# Designing a minibinder for a Roadblock/LC7 domain-containing protein

The target is a Roadblock/LC7 domain-containing protein from an unclassified actinomycete.

Target sequence: MNRRPVIVAIEEDADGDDVRVTITLDWEGRRHYGTAVGSAERSHRPRVAAEAALEAVERVGGNLQAELMAVATAEIGEARVALAQVRLGEDGEVLVGTALLADADPSLAAVRAVMAALNRRLGRVL

Starting binder sequence: MKKLREKMSKEDIIDLLAYIQFQMKRIEESGDKESYPPKISYEDLKLIYKQVLKQYEKGTGIVEVEGVDEENLKNFEKMVDQVLNQ

This is the structural model for those sequences.
Amino acid sequence: MNRRPVIVAIEEDADGDDVRVTITLDWEGRRHYGTAVGSAERSHRPRVAAEAALEAVERVGGNLQAELMAVATAEIGEARVALAQVRLGEDGEVLVGTALLADADPSLAAVRAVMAALNRRLGRVL
Amino acid sequence: MKKLREKMSKEDIIDLLAYIQFQMKRIEESGDKESYPPKISYEDLKLIYKQVLKQYEKGTGIVEVEGVDEENLKNFEKMVDQVLNQ
Repeated sequence: MNRRPVIVAIEEDADGDDVRVTITLDWEGRRHYGTAVGSAERSHRPRVAAEAALEAVERVGGNLQAELMAVATAEIGEARVALAQVRLGEDGEVLVGTALLADADPSLAAVRAVMAALNRRLGRVL
Repeated sequence: MKKLREKMSKEDIIDLLAYIQFQMKRIEESGDKESYPPKISYEDLKLIYKQVLKQYEKGTGIVEVEGVDEENLKNFEKMVDQVLNQ
């Protein structure tokens, strides 16, 4: 069946120069939460959302020892792509995940990219 | 000409192109001379990007490159595995 967590909510609460992002994931009927705080600047919000997503996924999968190395956007022809680079685990393996921006806001696309990076290793990690 | 993959989906080739573009931007912004591991020189990344983009536009599903240093080509194979992995 479907073996990946589902995004239930992305909540952004800006307070002055900072934003708090909370990601809610559903996995096997349970809710898992990740939160991060960072710059409220529009260009930085996708990174904060990605950090929150990484924490939420860590709550689902246990101790992954994951580090978010980068979040970026690329344009390939007509496609706009969010990319996340995640270092995972004891060996320092680097995972790459992507998600199309399409009509989604950049924060949602960044969250999806993080989840995509980790889902490709789900059978090995989770 | 080294054929690295056949019958790659459009989505997979887009993912590969996005990562190559990301690595080139990272080098341009940092002043480094090569990508984050697997290490590929900036010049060869540009050549690879150009060739793979052209192949993507043709829609063949084939990823192949030429004119790349042998060590960098080997590392590009690892980069493809990293993006598509496993």

Both the structures and the effects described here are computed by a prediction model, not measured, and may not reflect real binding.

## V83Q and N85D

The first mutant carried two replacements in the binder's third helix, V83Q and N85D, and its predicted affinity was much lower. The starting design therefore remained the running best. In that design, Val83 lightly touched the target's Val96, while Asn85 made only slight contact with the target's Arg120. The model did not place the mutant confidently, so its new contacts can't be read. A likely factor is polarity: glutamine puts a polar amide where valine had offered a greasy surface to another valine. The aspartate is harder to blame, since a negative charge near an arginine should not be unwelcome.

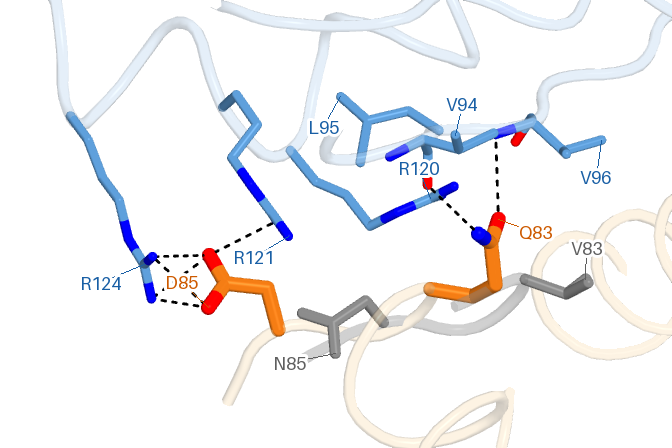
Close-up of V83Q and N85D near the target's Val96 and Arg120, with the old side chains in gray, the new ones in orange and the target's residues in blue. Each close-up shows one of several predicted models, with close polar atoms joined by dashes; a bond that most other predictions lack is treated as absent in the text.

## D15S and L17Y

D15S and L17Y, both in the binder's first helix, left computed binding about where it was, and neither was kept. Asp15 had hydrogen-bonded to the target's Thr98 and packed against it, and Ser15 did the same. Leu17 had rested on the target's Ile76, and so did Tyr17. Serine is smaller and uncharged but still polar, which probably explains how it could stand in for aspartate here. Some neighboring contacts shifted: the binder's Gln82 gained contacts with Val94 and Val96, while Ala18 lost its packing on Val81.

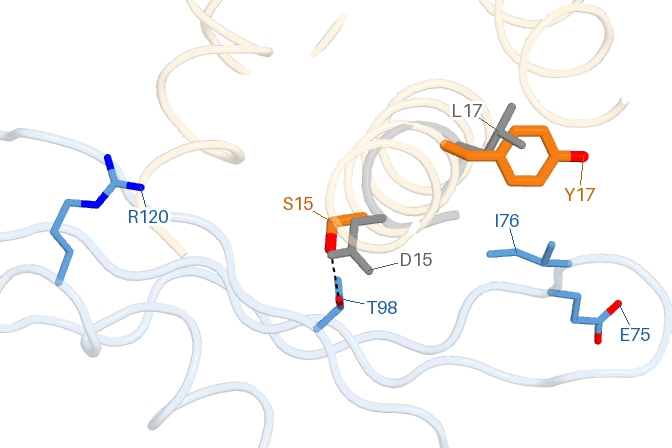
Close-up of D15S and L17Y, with the target's Glu75, Ile76, Thr98 and Arg120.

## P37V and D69S

The next mutant combined P37V and D69S, both at positions without steady target contact, and it was predicted to boost binding. Both replacements were carried forward. Val37, in a loop, now packed on the target's Val94, a pairing of two greasy side chains that may account for part of the gain. Ser69 still touched nothing on the target. Elsewhere, the backbone of the binder's Leu84 formed a hydrogen bond to Arg120, and Asn85 packed on that same arginine. Tyr36 gave up its contacts with Met69 and Val94. Because the two replacements arrived together, their shares can't be separated.

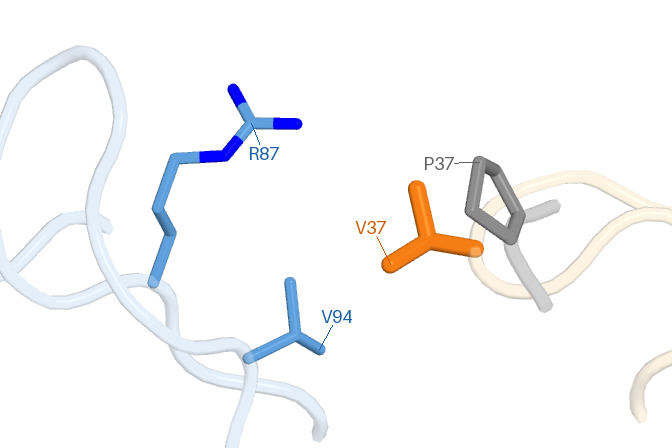
Close-up of P37V, with the target's Arg87 and Val94.

## A18I and Y19F

A18I and Y19F changed neighboring residues in the first helix, and the modelled interaction became far weaker. The running best was unchanged. There, Ala18 sat against the target's Val81, while Tyr19 packed on Leu83 and Val96 and hydrogen-bonded to Gln85. No reliable placement emerged for the mutant, so the fate of those contacts is unknown. Isoleucine is much bulkier than alanine, and a lack of room beside Val81 is one plausible reason for the loss. Phenylalanine keeps tyrosine's ring but drops its hydroxyl, and the pair doesn't show how much that mattered.

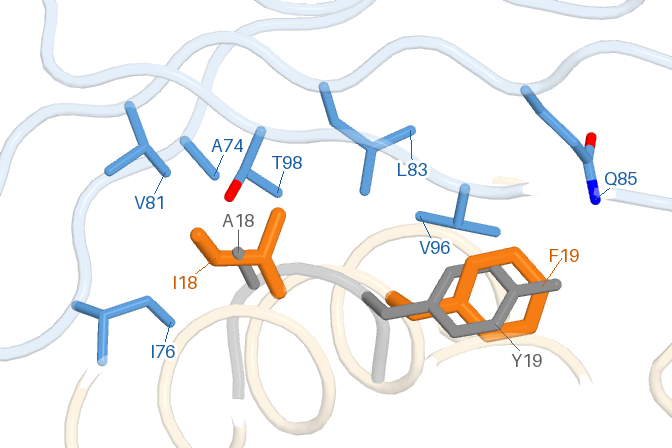
Close-up of A18I and Y19F, with the target's Val81, Leu83, Gln85 and Val96 among the residues drawn.

## L84W and Q86E

With L84W and Q86E, at the binder's C-terminal end, computed binding went down sharply, and both were dropped. Leu84 had contributed a backbone hydrogen bond to the target's Arg120. Trp84 only grazed that arginine, and the neighboring Asn85 lost its packing there too. Ala18, over in the first helix, also came away from Val81. Position 86 had no steady target contact before or after. Tryptophan's much larger side chain may have disturbed how this end of the binder settled, though Q86E can't be ruled out as a contributor.

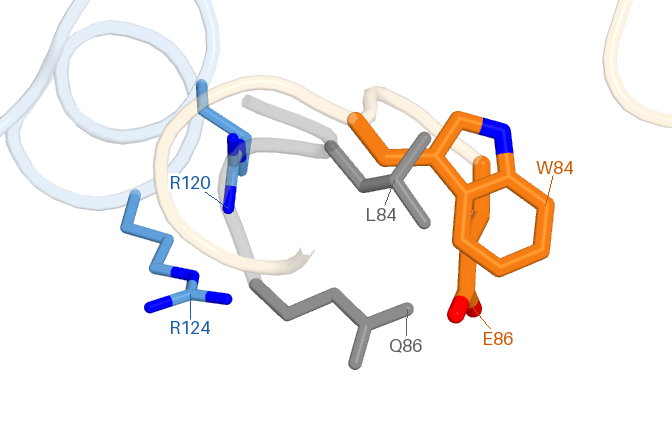
Close-up of L84W and Q86E, with the target's Arg120 and Arg124.

## F22S and K25A

F22S and K25A, again in the first helix, were together predicted to diminish binding severely, so the running best stood. Phe22 had been one of its broadest contacts, packing on the target's Ala70, Ala72, Leu83 and Gln85. Lys25 had only brushed Thr73. The model gave no trustworthy position for the mutant. Swapping a large aromatic ring for serine's small, polar side chain would be expected to remove most of that greasy contact, which is the likelier source of the loss, but K25A was not tested alone.

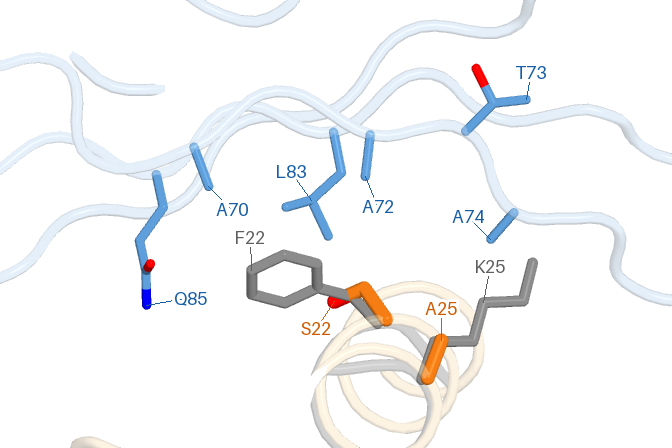
Close-up of F22S and K25A, with the mutant laid onto the earlier design's pose and the target's Ala70, Ala72, Thr73 and Leu83 among the residues drawn.

## A18P and Q86N

A18P and Q86N produced another mutant with much lower predicted affinity, and neither replacement was retained. The contacts alone would not have suggested it. Pro18 still packed on the target's Val81 and added Ile76, Asn86 lightly touched Arg120 and Arg124, and Gln82 and Val83 gained contacts as well. The one listed loss was Asp15's packing on Thr98. The probable reason lies in the binder itself: proline cannot supply the backbone hydrogen bond a helix normally uses, and position 18 is inside one.

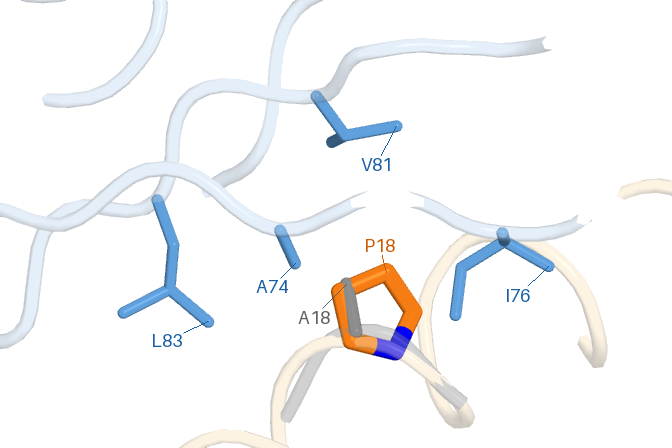
Close-up of A18P, with the target's Ala74, Ile76, Val81 and Leu83.

## I14L and K50D

I14L, in the first helix, came with K50D, in the second, and the modelled interaction got stronger. Both were carried forward. Ile14 had packed on the target's Ile76 and Ala79; Leu14 kept those two and reached Val81 as well. Leucine is the same size and just as greasy but differently branched, which may have let it cover a little more of this patch. Position 50 had no steady target contact with either residue. Gln21 also gained packing on Ile76, and Gln82 gained packing on Val94 and a backbone-to-backbone hydrogen bond with Val96.

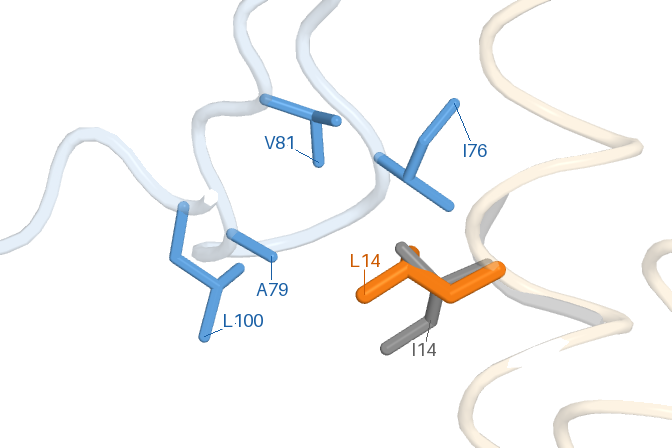
Close-up of I14L, with the target's Ile76, Ala79, Val81 and Leu100.

## Y19M and V37W

Y19M and V37W were expected to weaken binding badly when combined, and the running best kept Tyr19 and Val37. Met19 still packed on the target's Leu83 and Val96, but the hydrogen bond from Tyr19 to Gln85 was gone. Trp37 packed on Val94, just as Val37 had. Gln82 lost its backbone hydrogen bond with Val96. Methionine has neither an aromatic ring nor a hydroxyl, and the loss may stem partly from that. The much larger tryptophan could also have contributed, even with its contact intact.

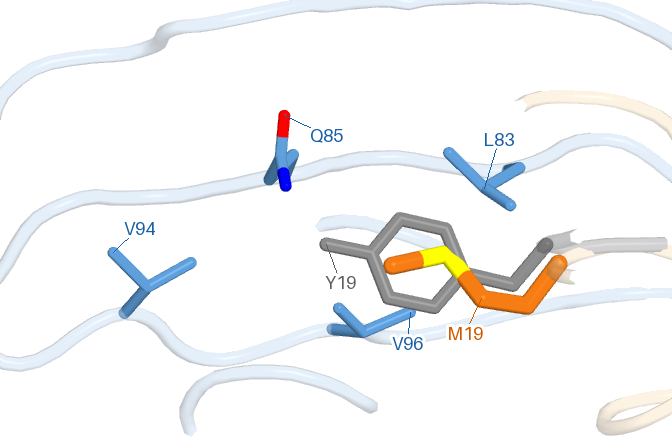
Close-up of Y19M, with the target's Leu83, Gln85, Val94 and Val96.

## L14Y and K25I

L14Y and K25I returned to the first helix, and computed binding fell steeply. Leu14 and Lys25 therefore stayed. Leu14 had packed on the target's Ile76, Ala79 and Val81, while Lys25 made only faint contact with Thr73 and Ala74. The mutant's placement was too uncertain to show what replaced them. Tyrosine is larger than leucine and carries a polar hydroxyl, so it may fit poorly against this greasy patch. The effect of K25I remains unresolved.

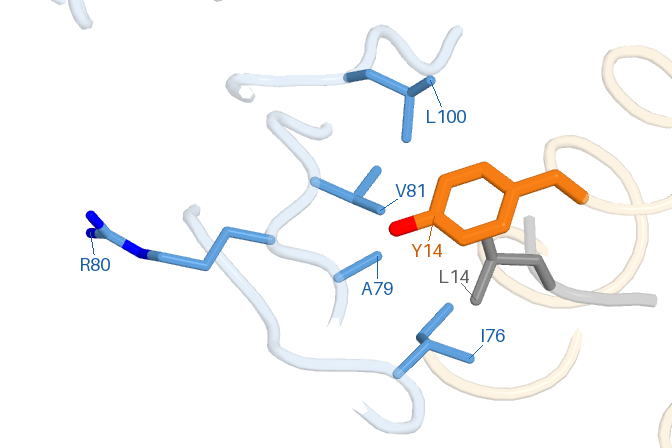
Close-up of L14Y, with the target's Ile76, Ala79, Arg80, Val81 and Leu100.

## L14V and V83A

L14V and V83A each made a greasy side chain smaller, and predicted affinity was again far lower. The running best held on to Leu14 and Val83. Leu14 had covered Ile76, Ala79 and Val81 on the target, and Val83 had lightly touched Val96. No confident arrangement was available for the mutant. Both replacements stay nonpolar, so the likelier problem is lost size, which would leave less surface to pack on the target. The pairing doesn't reveal which position mattered more.

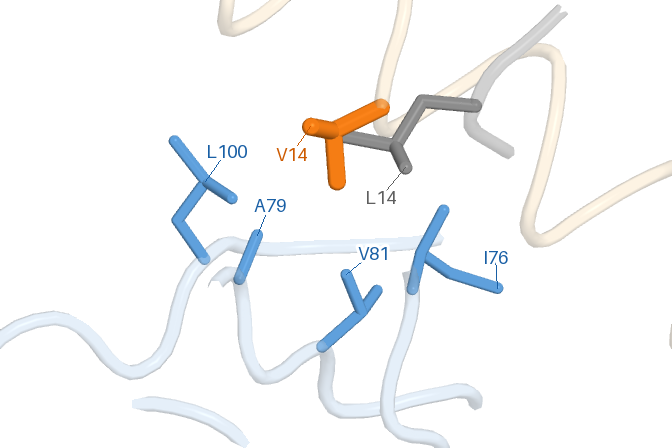
Close-up of L14V, with the target's Ile76, Ala79, Val81 and Leu100.

## D15L, A18V, Y19E and Q21N

Four replacements along the first helix, D15L, A18V, Y19E and Q21N, were together predicted to diminish binding drastically, and none was adopted. They altered the hydrogen bond from Asp15 to Thr98, the packing of Ala18 on Val81, Tyr19's contacts with Leu83, Val96 and Gln85, and Gln21's hydrogen bond to the backbone of Glu75. The model could not position the result reliably. Y19E offers the clearest chemical mismatch, placing a negative charge near greasy Leu83 and Val96, but no single replacement can be assigned the loss.

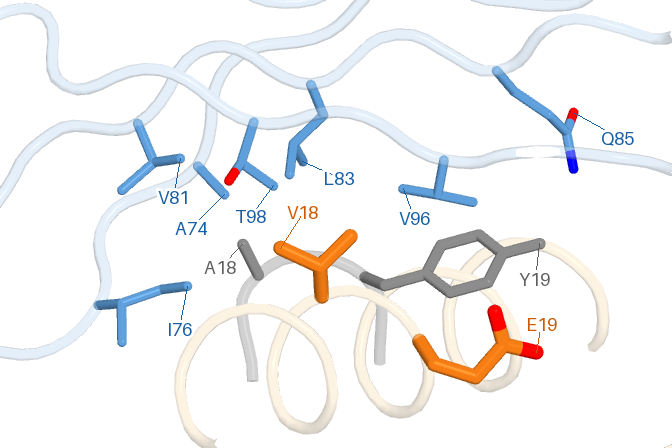
Close-up of A18V and Y19E, with the target's Val81, Leu83, Gln85 and Val96 among the residues drawn.

## Y19W, F22N, Q82L and V83L

Y19W, F22N, Q82L and V83L spanned two helices, and the modelled interaction was much weaker with all four in place. The running best passed through unchanged. Trp19 kept Val96 but lost Leu83 and the hydrogen bond to Gln85. Asn22 merely grazed Ala72 and Leu83, where Phe22 had packed firmly. Leu82 had only slight contact with Val94 and lost the backbone hydrogen bond with Val96, while Leu83 had no steady contact. Replacing phenylalanine with small, polar asparagine probably contributed, but the four effects are entangled.

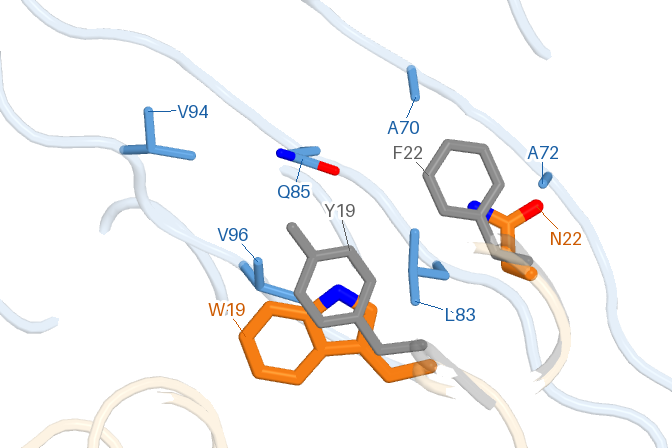
Close-up of Y19W and F22N, with the target's Ala70, Ala72, Leu83, Gln85, Val94 and Val96.

## D15G and D81Y

D15G, in the first helix, and D81Y, in the third, made a mutant with higher predicted affinity, and both were carried forward. Gly15 has no side chain to replace Asp15's hydrogen bond, so only a faint touch on the target's Thr98 remained. Tyr81 made light contact with Glu93 and Arg121, where Asp81 had made none. Leu14 gained packing on Leu100, while Gln21 lost its packing on Ile76. These modest changes don't fully explain the improvement, but they suggest that the hydrogen bond from Asp15 was dispensable.

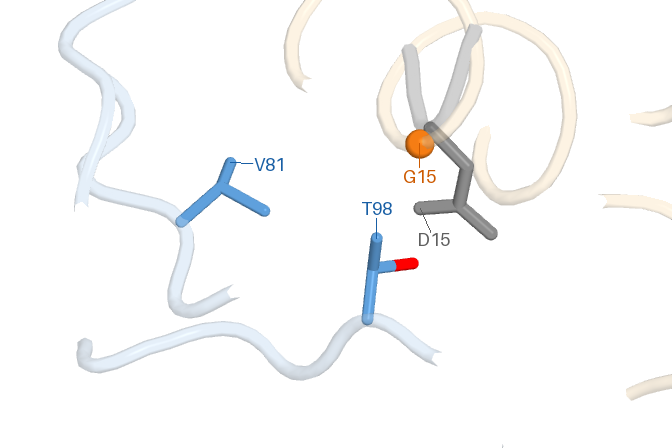
Close-up of D15G, with the target's Val81 and Thr98.

## L47K, I48M, L53M and V83I

L47K, I48M and L53M in the second helix joined V83I in the third, and computed binding went up. All four entered the running best. Met53 packed on the target's Ile76, which Leu53 had only brushed; methionine's long, flexible, greasy side chain may help there. Lys47 and Met48, like their predecessors, had no steady target contact. Ile83 touched Val96 and Thr98 lightly, whereas Val83 had packed on Val96. Glu11 gained packing on Leu100, and Gln82's side chain hydrogen-bonded to the backbone of Val94. Tyr19 lost its hydrogen bond to Gln85, so that bond was evidently not essential in this setting.

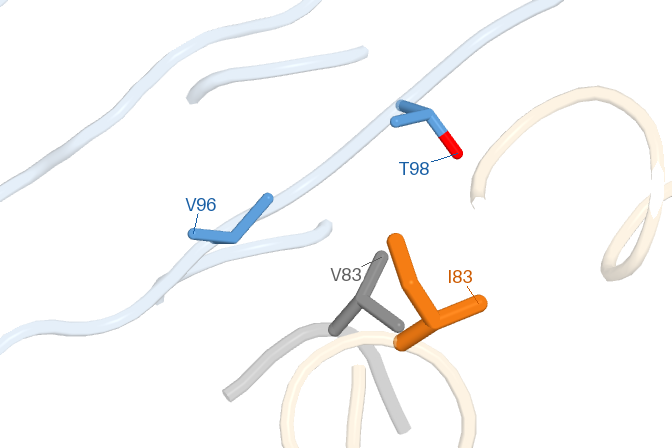
Close-up of V83I, with the target's Val96 and Thr98.

## L4V and K7P

L4V and K7P, near the binder's N-terminus, left predicted affinity essentially unchanged, and neither was carried forward. None of the residues involved, old or new, had steady contact with the target. That distance is the simplest explanation for the flat result.

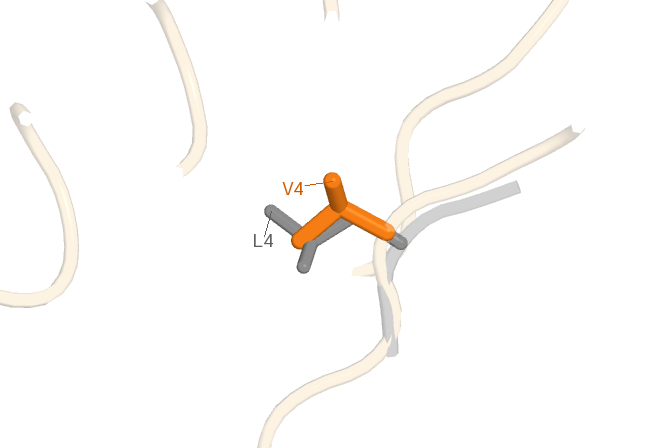
Close-up of L4V, with no target residue close enough to be drawn.

## K54S and K58N

K54S and K58N, in the second helix, also made little difference to the modelled interaction, and the lysines stayed. Neither position touched the target before or after. Both replacements remove a positive charge, which seems to matter little this far from the interface. Gln82 did lose its packing on Val96, and Gln86 its packing on Gly97, without a clear shift in the prediction.

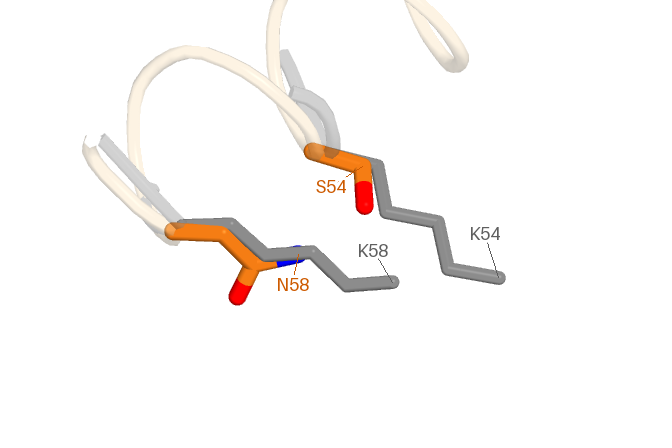
Close-up of K54S and K58N, with no target residue close enough to be drawn.

The overall best was thus the mutant that took on L47K, I48M, L53M and V83I, on top of P37V, D69S, I14L, K50D, D15G and D81Y. It is predicted to bind far better than the starting design.

Final binder sequence: MKKLREKMSKEDILGLLAYIQFQMKRIEESGDKESYVPKISYEDLKKMYDQVMKQYEKGTGIVEVEGVSEENLKNFEKMVYQILNQ

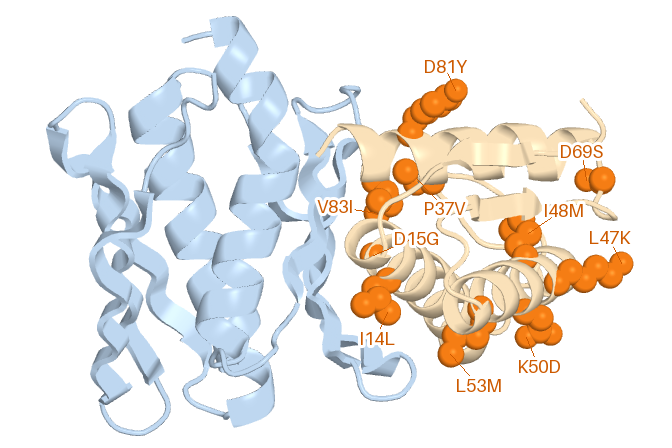
The whole final complex, with the target in pale blue, the binder in pale orange and the side chains that differ from the start shown as orange spheres.

## What this target wants from a binder

The predictions favor a first helix that lays a greasy face across the target's strands. Position 14 favors leucine, against Ile76 and Ala79; tyrosine and valine there both came with large predicted losses, though each had a partner. Position 17 can be leucine or tyrosine. Position 18 favors small alanine beside Val81, and isoleucine, valine and proline all appeared in much weaker mutants. Position 19 favors tyrosine on Leu83 and Val96, and position 22 favors phenylalanine on Ala70, Ala72 and Leu83. Polar replacements at 22 are best avoided.

Around that core, valine at 37 suits Val94 and methionine at 53 suits Ile76. Position 83 favors a branched, greasy side chain such as valine or isoleucine, with the caveat that every replacement there was tested in company. Polar side chains have a place at the edges: in the final model, Gln21 and Gln82 hydrogen-bond to the target's backbone, Arg26 to Gln85, and Gln86 to Thr98. Aspartate at 15 is not needed.

The predictions advise against bulk at 18, lost size at 14 and 22, and tryptophan at 84, the last with some doubt because Q86E came with it. Positions 4, 7, 54 and 58 look free to vary.